# Questions at an antibody interface: the DUF2634 domain-containing protein from *Leptospira*

Target, DUF2634 domain-containing protein from *Leptospira*: MRGLLIRNNDTVRENGRLVVIDGIDYYKQRILIAIKTNFQENVYARNVGINWVQIFSEKVSQDRILSELRKVILKDSETVAVTSLEIVEFNRDNRKLSVKFKLISIYGNLTLIEDL

Starting design, an antibody Fv with heavy and light chains, each numbered sequentially from its first residue: VH: EVQLQESGAELMKPGASVKISCKATGYNITDDEMEWIKQRPGHSLEWIGEIDPYYGEIYYNEKVKGKVTFTADASSNTAYMQLSSLTSEDSAVYYCARWGSVLDYWGQGTTLTVSS VL: DIELTQSPATLSVTPGDSVSLSCRASQSYSDNLHWYQQKSHESPRLLIKYDNELASGIPSRFSGSGSGTDFTLSINSVETEDFGVYFCQQQIKFITTFGGGTKLDIK

The two are predicted to dock like this:
């Protein structure tokens, strides 16, 4: 699958032309955008799931956070499996959430560590 | 300690319906998905489907189309599987199992016998 | 389309023998195959996760190996408590698939 390179919530240009990415690079971008999106762009998603702003408040377990991340990743058509999800840092005072995840895509296996 | 306690053995007539329960202790069922697995005598394990008790989101094996209904009750910490229009093909042991990236905790199994 | 084929269907051995059980996946993936043991009249229990990682509390005589489509569960020096049925399992998307099982019998 192919799409436009996004940086700082904007499309990127080189020599006056939009930068297109594909394969594993576009897949990675889609997954990261999907994880960081707090469902506000889809009315049905707003009525289902966890608002990512609220995960730092009380009453959301770490196991529930991991289940949400797994589902977001698995819903991408190019994801085959999520083989590992692990919270490496969760700090409500700093609003820090870092996750290590291993996944299988149609382009190959990936290990990612991301600050959300 | 996580434990999954299933309801007791059932003896049913063809055409009836039955509801099997899976009560969890040691964790909240809304934190993880629950899997249901069938095993007929002398046969392998057969995946029936999965429920996410937080949303009631369900994935069924296509082979059980119209046969099975999953529900869950967070207040009793219990997942349920209902089988309808019973036939002798439904005579089996039924397991619930917790999905935590792998099937890490299993119920003891519920034996269902459908006799004419 | 997702299939796991286990062989042999039955394997008869004497305690102390070393054995290998095969699981063939219809699609080539790594870190996605798990092994379970089911003793007579018991629920399955997890043995090996992610191709080769021993589950908690499982003796070191068990090991998993393989990659791509071909996976092996090895038991080094079978003990009497090891007799039972062994299943491989894989999840792709939201679909869980089990192999047909290998029965490990006493000779």
């Amino acid at each position: 699958m192919r799409g436009l390179l996004i940086r700082n919530n904007d499309t990127v240009r080189e020599n006056g032309r939009l930068v297109v990415i594909d394969g594993i690079d576009y897949y990675k971008q889609r997954i990261l955008i999907a994880i960081k999106t707090n469902f506000q762009e889809n009315v049905y998603a707003r009525n289902v799931g966890i608002n990512w702003v609220q995960i730092f408040s009380e009453k959301v377990s770490q196991d529930r956070i991991l289940s949400e991340l797994r589902k977001v990743i698995l819903k991408d058509s190019e994801t085959v499996a999520v083989t590992s999800l692990e919270i490496v840092e969760f700090n409500r005072d700093n609003r820090k959430l870092s996750v290590k995840f291993k996944l299988i895509s149609i382009y190959g296996n990936l290990t990612l560590i991301e600050d959300l | 300690e996580v434990q999954l306690q299933e309801s007791g053995a059932e003896l049913m007539k063809p055409g009836a319906s039955v509801k099997i329960s899976c009560k969890a202790t040691g964790y909240n069922i809304t934190d993880d998905e629950m899997e249901w697995i069938k095993q007929r005598p002398g046969h392998s394990l057969e995946w029936i489907g999965e429920i996410d008790p937080y949303y009631g989101e369900i994935y069924y094996n296509e082979k059980v189309k119209g046969k099975v209904t999953f529900t869950a009750d967070a207040s009793s910490n219990t997942a349920y599987m209902q089988l309808s229009s019973l036939t002798s093909e439904d005579s089996a042991v039924y397991y619930c199992a917790r999905w935590g990236s792998v099937l890490d905790y299993w119920g003891q199994g519920t034996t269902l016998t459908v006799s004419s | 389309d997702i299939e796991l084929t286990q062989s042999p269907a039955t394997l008869s051995v004497t305690p102390g023998d070393s054995v290998s059980l095969s699981c063939r996946a219809s699609q080539s993936y790594s870190d996605n195959l798990h092994w379970y043991q089911q003793k007579s009249h018991e629920s399955p229990r997890l043995l090996i996760k992610y191709d080769n990682e021993l589950a908690s509390g499982i003796p070191s005589r068990f090991s998993g190996s393989g990659s791509g489509t071909d996976f092996t569960l090895s038991i080094n020096s079978v003990e009497t408590e090891d007799f039972g049925v062994y299943f491989c399992q894989q999840q792709i998307k939201f679909i869980t698939t089990f192999g047909g099982g290998t029965k490990l019998d006493i000779k």

Structures and outcomes alike are computed here, and no experiment has checked any of them.

## Step 1: heavy N28→T with light Q91→R

Q: The starting design is our first working design. Suppose it takes two mutations at once, heavy N28→T in CDR-H1 and light Q91→R in CDR-L3. Does the binder hold the target more firmly?

A: No, far less firmly, by prediction. Heavy N28 has no steady contact with the target to lose, but light Q91 hydrogen-bonds to the target's R70. For the variant, the model finds no placement it trusts, so there are no new contacts to read. A plausible inference is that arginine at light 91 sets a positive charge against the target's positive R70. The mutations came together, so neither can be blamed alone. The working design stays as it was.

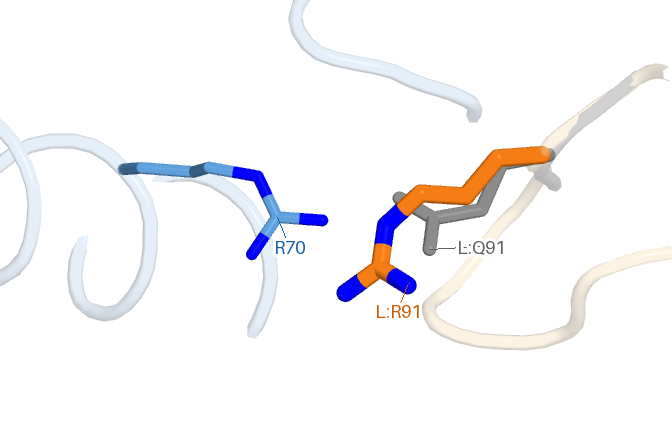
Light Q91→R laid onto the earlier design's pose, with the old side chain in gray, the new one in orange and the target's R70 in blue. Only one of the repeated predictions is pictured each time, with dashes for its possible hydrogen bonds; only those that persist from model to model count as bonds in the text.

## Step 2: heavy T30→D with light D31→R

Q: Would a variant carrying heavy T30→D in CDR-H1 and light D31→R in CDR-L1 hurt the binder's grip on the target?

A: Yes, it is predicted to weaken binding. Heavy 30 bonds to the target's R64 through its own backbone, and that bond survives the change of side chain. Light D31 only grazes the target's T83 and N109. Its replacement, R31, lies against T83 but also comes close to the target's K102. Two positive charges near each other probably cost something, perhaps more than the salt bridge that heavy E50 gains with the target's R70. With two mutations, that remains a guess. Neither is kept.

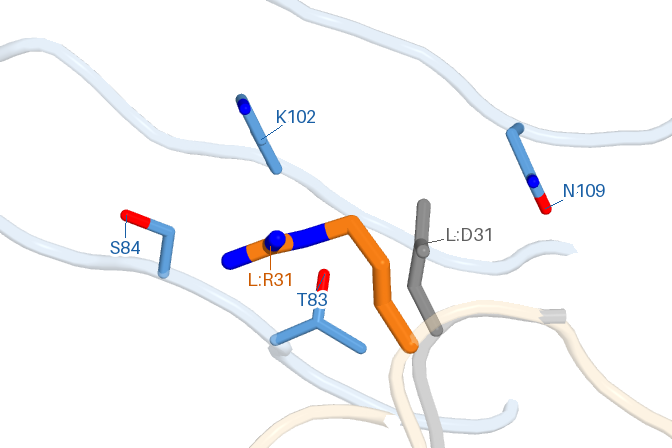
Light D31→R, with the target's T83, S84, K102 and N109.

## Step 3: light Y29→F

Q: Does light Y29→F, in CDR-L1, disrupt the binder's association with the target?

A: No, association is predicted to be essentially unaffected. Y29 rests its ring against the target's V80 and I104, and F29 does the same. The only thing removed is a hydroxyl, which has no recorded bond to the target. The inference is that the aromatic ring does the work here, against two greasy neighbors. The change brings no gain, so the working design keeps Y29.

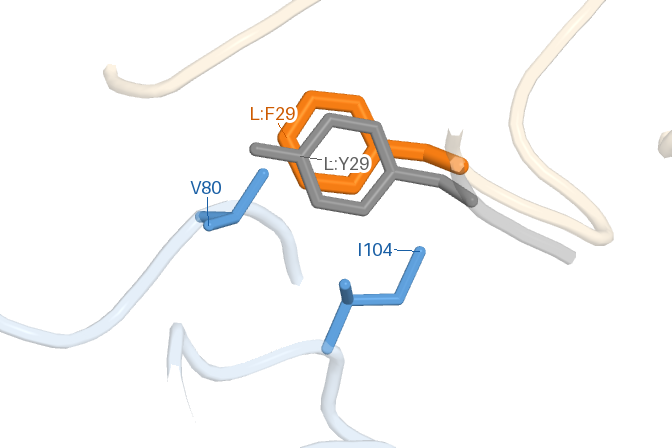
Light Y29→F, with the target's V80 and I104.

## Step 4: heavy E50→D

Q: If we make heavy E50→D in CDR-H2, keeping the charge but shortening the side chain, do we lose affinity?

A: Yes, predicted affinity falls. E50 has only a slight contact with the target's R70, and D50 has no steady contact at all. Nearby, heavy E33 loses its hydrogen bond to the target's S67 and its packing against K71, while light D31 gains packing against T83. The likely reason is reach: aspartate carries the same charge on a shorter arm. E50 stays.

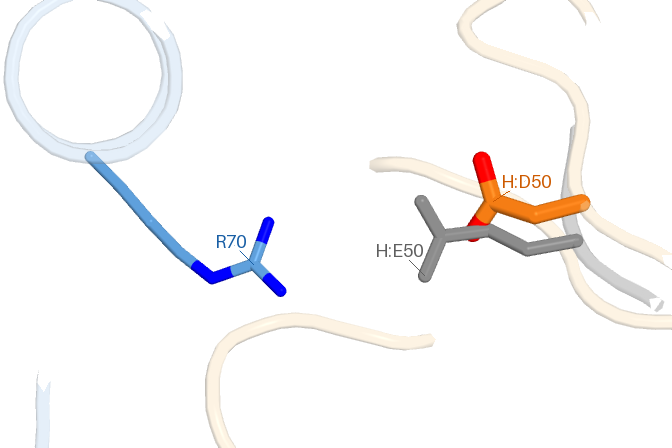
Heavy E50→D, with the target's R70.

## Step 5: heavy Y55→F

Q: Is binding lost with heavy Y55→F in CDR-H2, which strips a single hydroxyl from the ring?

A: Yes, binding is predicted to decline. Y55 lies against the target's V48, G49 and E68, and its side chain also hydrogen-bonds to E68 and to the backbone of G49. F55 keeps all of the packing and loses both bonds. Compare light Y29, whose hydroxyl had no recorded partner. The inference is that a tyrosine's hydroxyl matters where the target offers it something polar. Y55 stays.

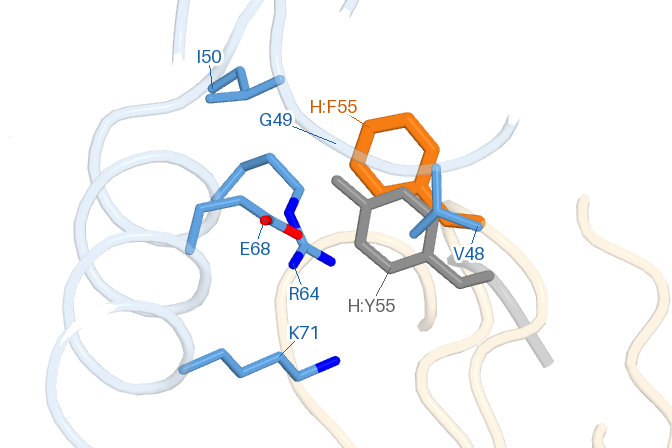
Heavy Y55→F, with the target's V48, G49, I50, R64, E68 and K71.

## Step 6: heavy E33→Y with heavy W99→D

Q: Suppose the working design takes heavy E33→Y in CDR-H1 and heavy W99→D in CDR-H3. Does it hold the target more firmly?

A: No, far less firmly, the model predicts. E33 hydrogen-bonds to the target's S67, forms salt bridges with R70 and K71, and packs against K71. W99 lies against R70. The variant has no trustworthy modelled placement, so what replaces these contacts is unknown. One inference is that aspartate at heavy 99 is too small to replace the broad aromatic surface of tryptophan. The pair was never split, so the blame can't be shared out. Both original residues stay.

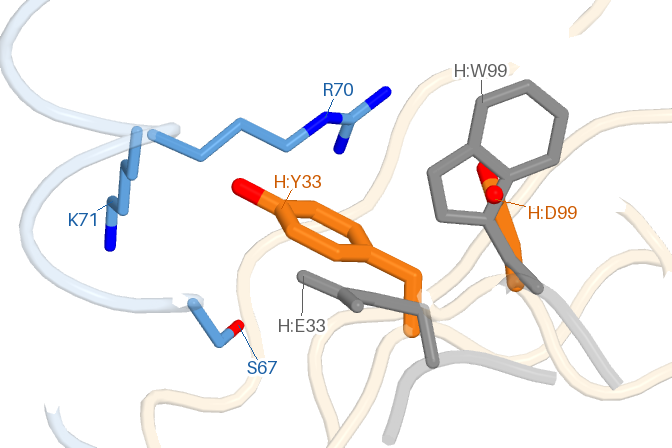
Heavy E33→Y and W99→D, with the target's S67, R70 and K71.

## Step 7: heavy D32→N

Q: Would heavy D32→N in CDR-H1, trading a charged side chain for a neutral one of similar size, hurt the binder's grip on the target?

A: No, it is predicted to improve it. D32 sits close to the target's D63, negative beside negative. N32 packs against that same D63 without the charge, and easing this repulsion is the likely reason for the gain. Other contacts shift too. Heavy D31 gains a backbone-to-backbone bond with the target's R64, heavy E50 a salt bridge with R70, and heavy R98 one with D63. Heavy E33 loses its packing on K71, and light Y50 its bond to the backbone of T83. N32 is carried forward in the new working design.

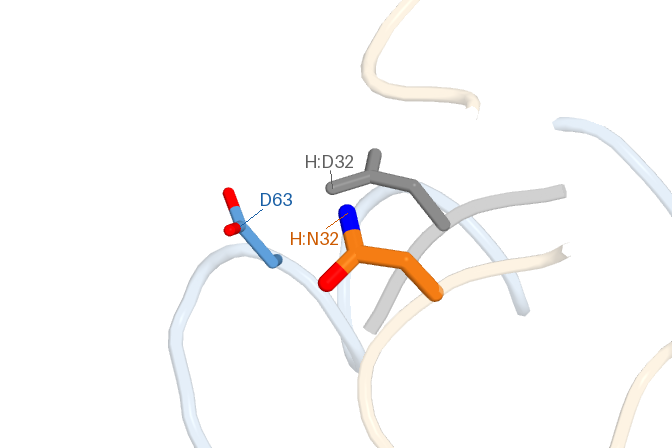
Heavy D32→N, with the target's D63.

## Step 8: heavy E33→Q with light Q91→Y

Q: Starting now from the design with N32, do heavy E33→Q in CDR-H1 and light Q91→Y in CDR-L3 disrupt the binder's association with the target?

A: Yes, association is predicted to be disrupted. E33's hydrogen bond to the target's S67 and its salt bridge with R70 give way to slight touches from Q33. Light Q91 also bonds to R70, while Y91 merely grazes L74 and A81. Heavy E50 loses its salt bridge with R70 as well, though heavy S101 gains a hydrogen bond there. The inference is that R70 is left short of polar partners. Which mutation matters more is not shown. Neither is kept.

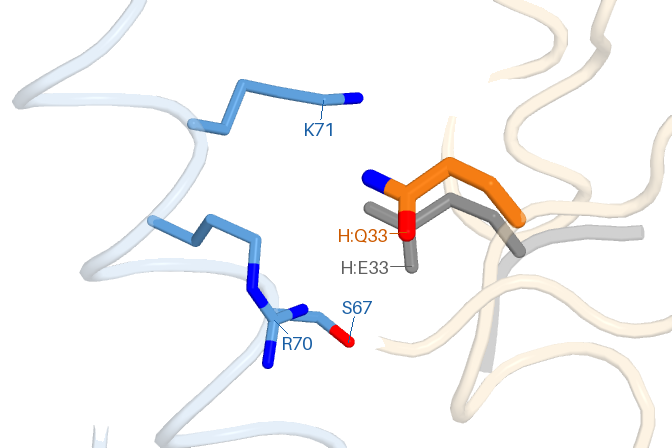
Heavy E33→Q, with the target's S67, R70 and K71.

## Step 9: heavy E33→Q with light F94→Y

Q: If we make heavy E33→Q again, this time alongside light F94→Y in CDR-L3, do we lose affinity?

A: No, we are predicted to gain it. Here Q33 hydrogen-bonds to the side chains of the target's S67 and R70 and to the backbone of S67, and it packs against S67. Light Y94 keeps F94's packing on L74 but gives up its contact with R70. Elsewhere, heavy Y55 now packs against K71, heavy S101 against S84, and light S30 adds a backbone bond to N109. Heavy D52 loses its contacts with K71, and light K93 its packing on V80. A neutral amide can evidently be modelled as a good polar partner here, but the credit belongs to the pair. Q33 and Y94 both join N32 in the working design.

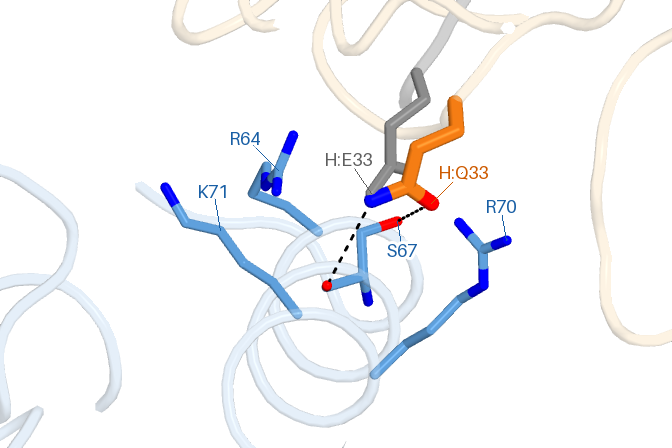
Heavy E33→Q, with the target's R64, S67, R70 and K71.

## Step 10: light Q91→F

Q: Is binding lost with light Q91→F in CDR-L3?

A: No, it is predicted to be about preserved. Q91's hydrogen bond to the target's R70 disappears, and F91 offers only a slight touch on A81. Heavy Q33 also loses its bond to S67. A possible reason for the small effect is that R70 keeps other polar partners, heavy E50 and Q33, so light 91 is not its sole support. With nothing gained, Q91 stays.

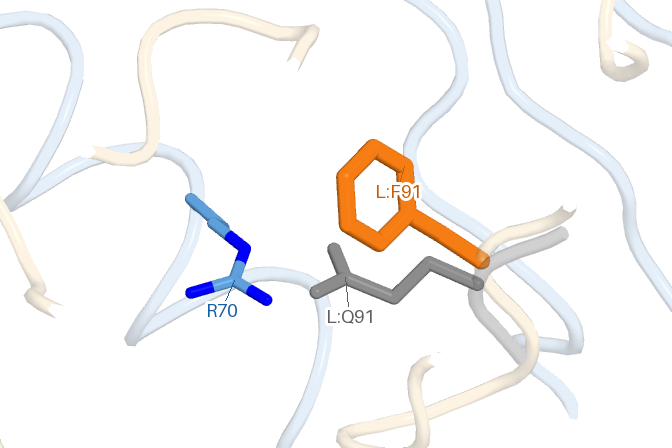
Light Q91→F, with the target's R70.

## Step 11: heavy E50→T with light Y50→Q

Q: Suppose the working design takes heavy E50→T in CDR-H2 and light Y50→Q in CDR-L2. Does it hold the target more firmly?

A: No, about as firmly as before, according to the prediction. Heavy E50 gives up its salt bridge with the target's R70, and T50 has no steady contact. Light Y50 packs against S84, whereas Q50's side chain bonds to the backbone of T83. Light K93 gains packing on L74, while three heavy-chain contacts vanish: Q33 with S67, Y54 with I50, and S101 with S84. Perhaps the new polar contact at light 50 offsets some of the losses, but the contacts don't settle it. Neither mutation is kept.

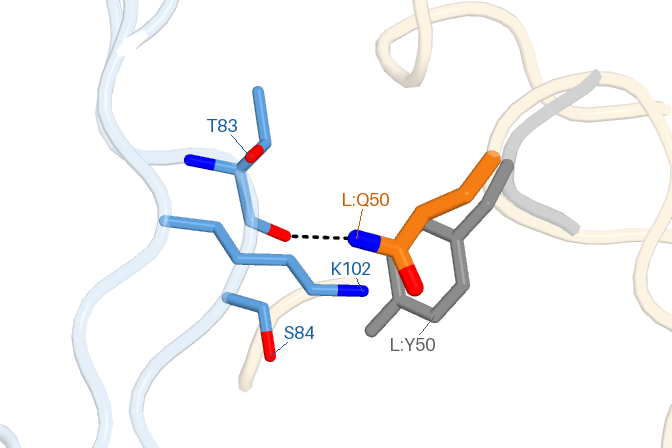
Light Y50→Q, with the target's T83, S84 and K102.

## Step 12: heavy D52→R

Q: Would heavy D52→R in CDR-H2, a full reversal of charge, hurt the binder's grip on the target?

A: Yes, it is predicted to weaken binding severely. D52 forms a salt bridge with the target's R64. Arginine would put positive against positive, and the model no longer finds a placement it trusts. This mutation stands alone, so the predicted loss is its own, and charge repulsion is the natural inference. D52 stays.

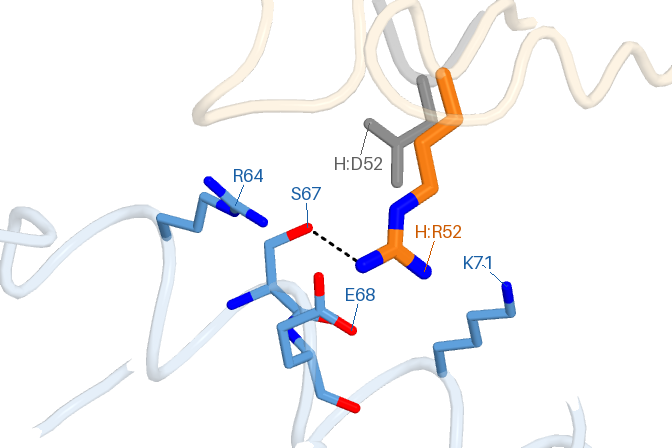
Heavy D52→R, with the target's R64, S67, E68 and K71.

## Step 13: heavy D31→S with light I92→V

Q: Do heavy D31→S in CDR-H1 and light I92→V in CDR-L3 disrupt the binder's association with the target?

A: Yes, the prediction is that association is disrupted. Yet the mutated positions look healthy. S31 keeps the hydrogen bond to the target's S61 and the backbone bond to S67, and even adds a backbone-to-backbone bond with R64. V92 still packs against V80, as I92 does. The visible losses are elsewhere: heavy Q33 drops its bond to R70, and heavy S101 its packing on S84. The contacts don't explain why these two mutations would cause that. Both original residues stay.

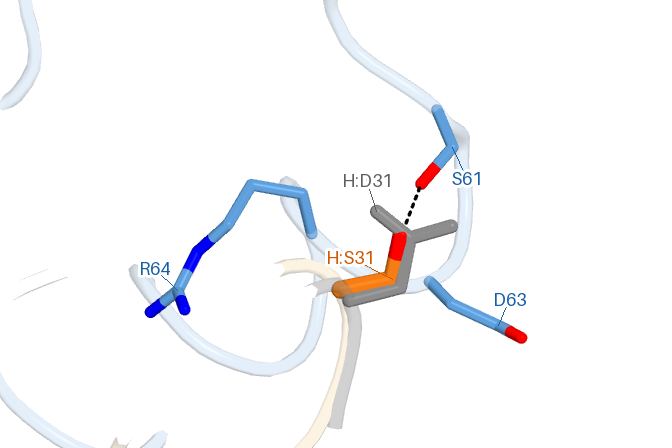
Heavy D31→S, with the target's S61, D63 and R64.

## Step 14: heavy Y55→D

Q: If we make heavy Y55→D in CDR-H2, swapping an aromatic ring for a small negative charge, do we lose affinity?

A: No, affinity is predicted to be roughly kept. Y55 now packs against the target's G49, E68 and K71 and bonds to E68 and the backbone of I50. D55 loses all of that but forms a salt bridge with K71. Heavy D52 gains one with K71 too, though it also comes close to the negative E68. Contacts made by heavy Q33 with S67, heavy S101 with S84 and the backbone of light S30 with N109 are lost. The new charge pairing plausibly pays for the lost ring. There is no gain, so Y55 stays.

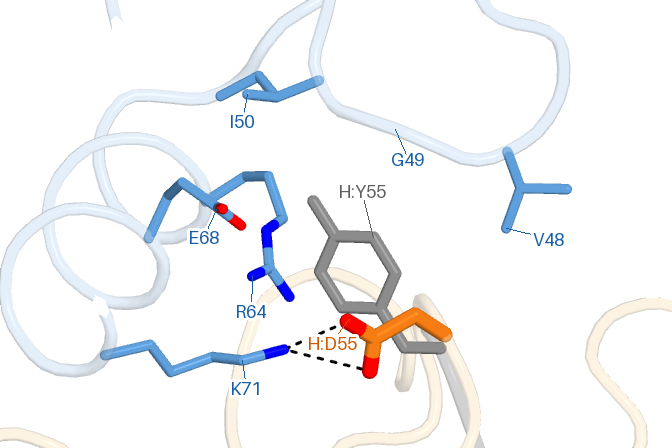
Heavy Y55→D, with the target's V48, G49, I50, R64, E68 and K71.

## Step 15: heavy Y55→F

Q: Is binding lost with heavy Y55→F, now tried in the design that carries N32, Q33 and Y94?

A: Yes, binding is predicted to decline, as it did in the starting design. F55 loses both hydrogen bonds and keeps only slight touches on the target's E68 and K71. Heavy D52 again gains a salt bridge with K71, but heavy Q33 loses its bond to R70, and the S84 and N109 contacts go as well. The inference is that phenylalanine, unlike tyrosine or aspartate, has nothing polar to offer here. Y55 stays.

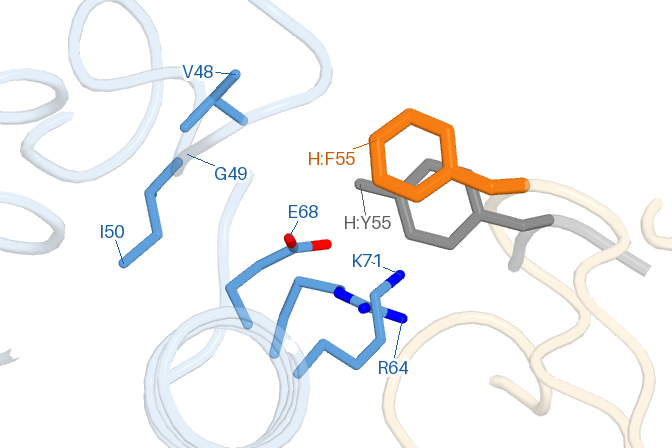
Heavy Y55→F, with the target's V48, G49, I50, R64, E68 and K71.

## Step 16: heavy Y54→W with heavy Y55→F

Q: Suppose heavy Y55→F comes with a larger neighbor, heavy Y54→W, also in CDR-H2. Does the working design then hold the target more firmly?

A: No, less firmly, by prediction. W54 packs against the target's I50 and R64, as Y54 does, and adds G49. F55 packs against V48 and G49 but again lacks the bonds to E68 and the backbone of I50. The likely inference is that extra aromatic surface doesn't replace that lost polarity. W54 was never tried alone, so its own effect is unknown. Neither mutation is kept.

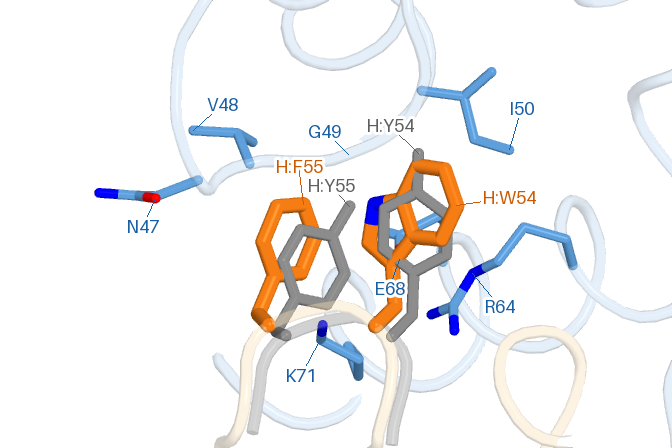
Heavy Y54→W and Y55→F, with the target's N47, V48, G49, I50, R64, E68 and K71.

## The design after the last step

The best design overall is the one from step 9, which carries heavy D32→N, heavy E33→Q and light F94→Y. It is predicted to bind far better than the starting design, with moderate confidence in the modelled interface.

Final design, heavy and light chains: VH: EVQLQESGAELMKPGASVKISCKATGYNITDNQMEWIKQRPGHSLEWIGEIDPYYGEIYYNEKVKGKVTFTADASSNTAYMQLSSLTSEDSAVYYCARWGSVLDYWGQGTTLTVSS VL: DIELTQSPATLSVTPGDSVSLSCRASQSYSDNLHWYQQKSHESPRLLIKYDNELASGIPSRFSGSGSGTDFTLSINSVETEDFGVYFCQQQIKYITTFGGGTKLDIK

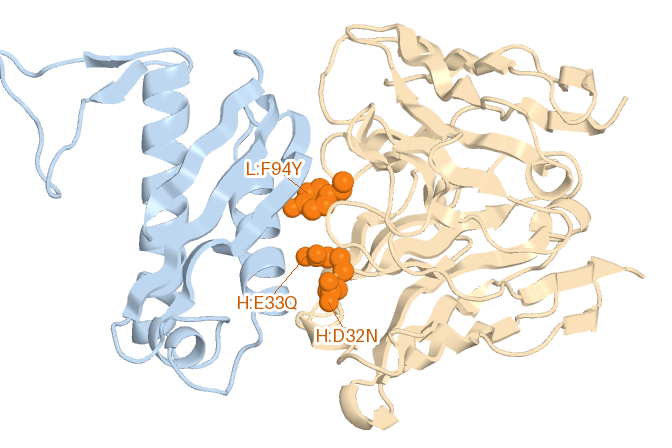
The whole final complex, target pale blue and binder pale orange, with the side chains that differ from the start as orange spheres.

## What this target wants from a binder

The predictions favor a heavy chain that answers the target's positive residues, R64, R70 and K71, with negative or neutral polar side chains. Heavy 52 wants its aspartate, and arginine there is the clearest thing to avoid. Heavy 50 favors glutamate over the shorter aspartate, although threonine was tolerated alongside a change at light 50. Heavy 33 can be glutamine, but its result depended on its partner, and the gain came with light Y94.

Near the target's negative D63, the predictions favor a neutral side chain: asparagine at heavy 32 is the one improvement that a single mutation isolates. Heavy 55 wants a polar group. Tyrosine serves well, aspartate about equally, and phenylalanine falls short each time.

The light chain lays a greasier surface against V80 and I104. Light 29 needs its ring but not its hydroxyl. Light 91 tolerates phenylalanine, while arginine and tyrosine there appeared only in losing pairs. Keeping heavy W99, heavy D31 and light I92 is the cautious choice, since changes there also fared worse only in pairs.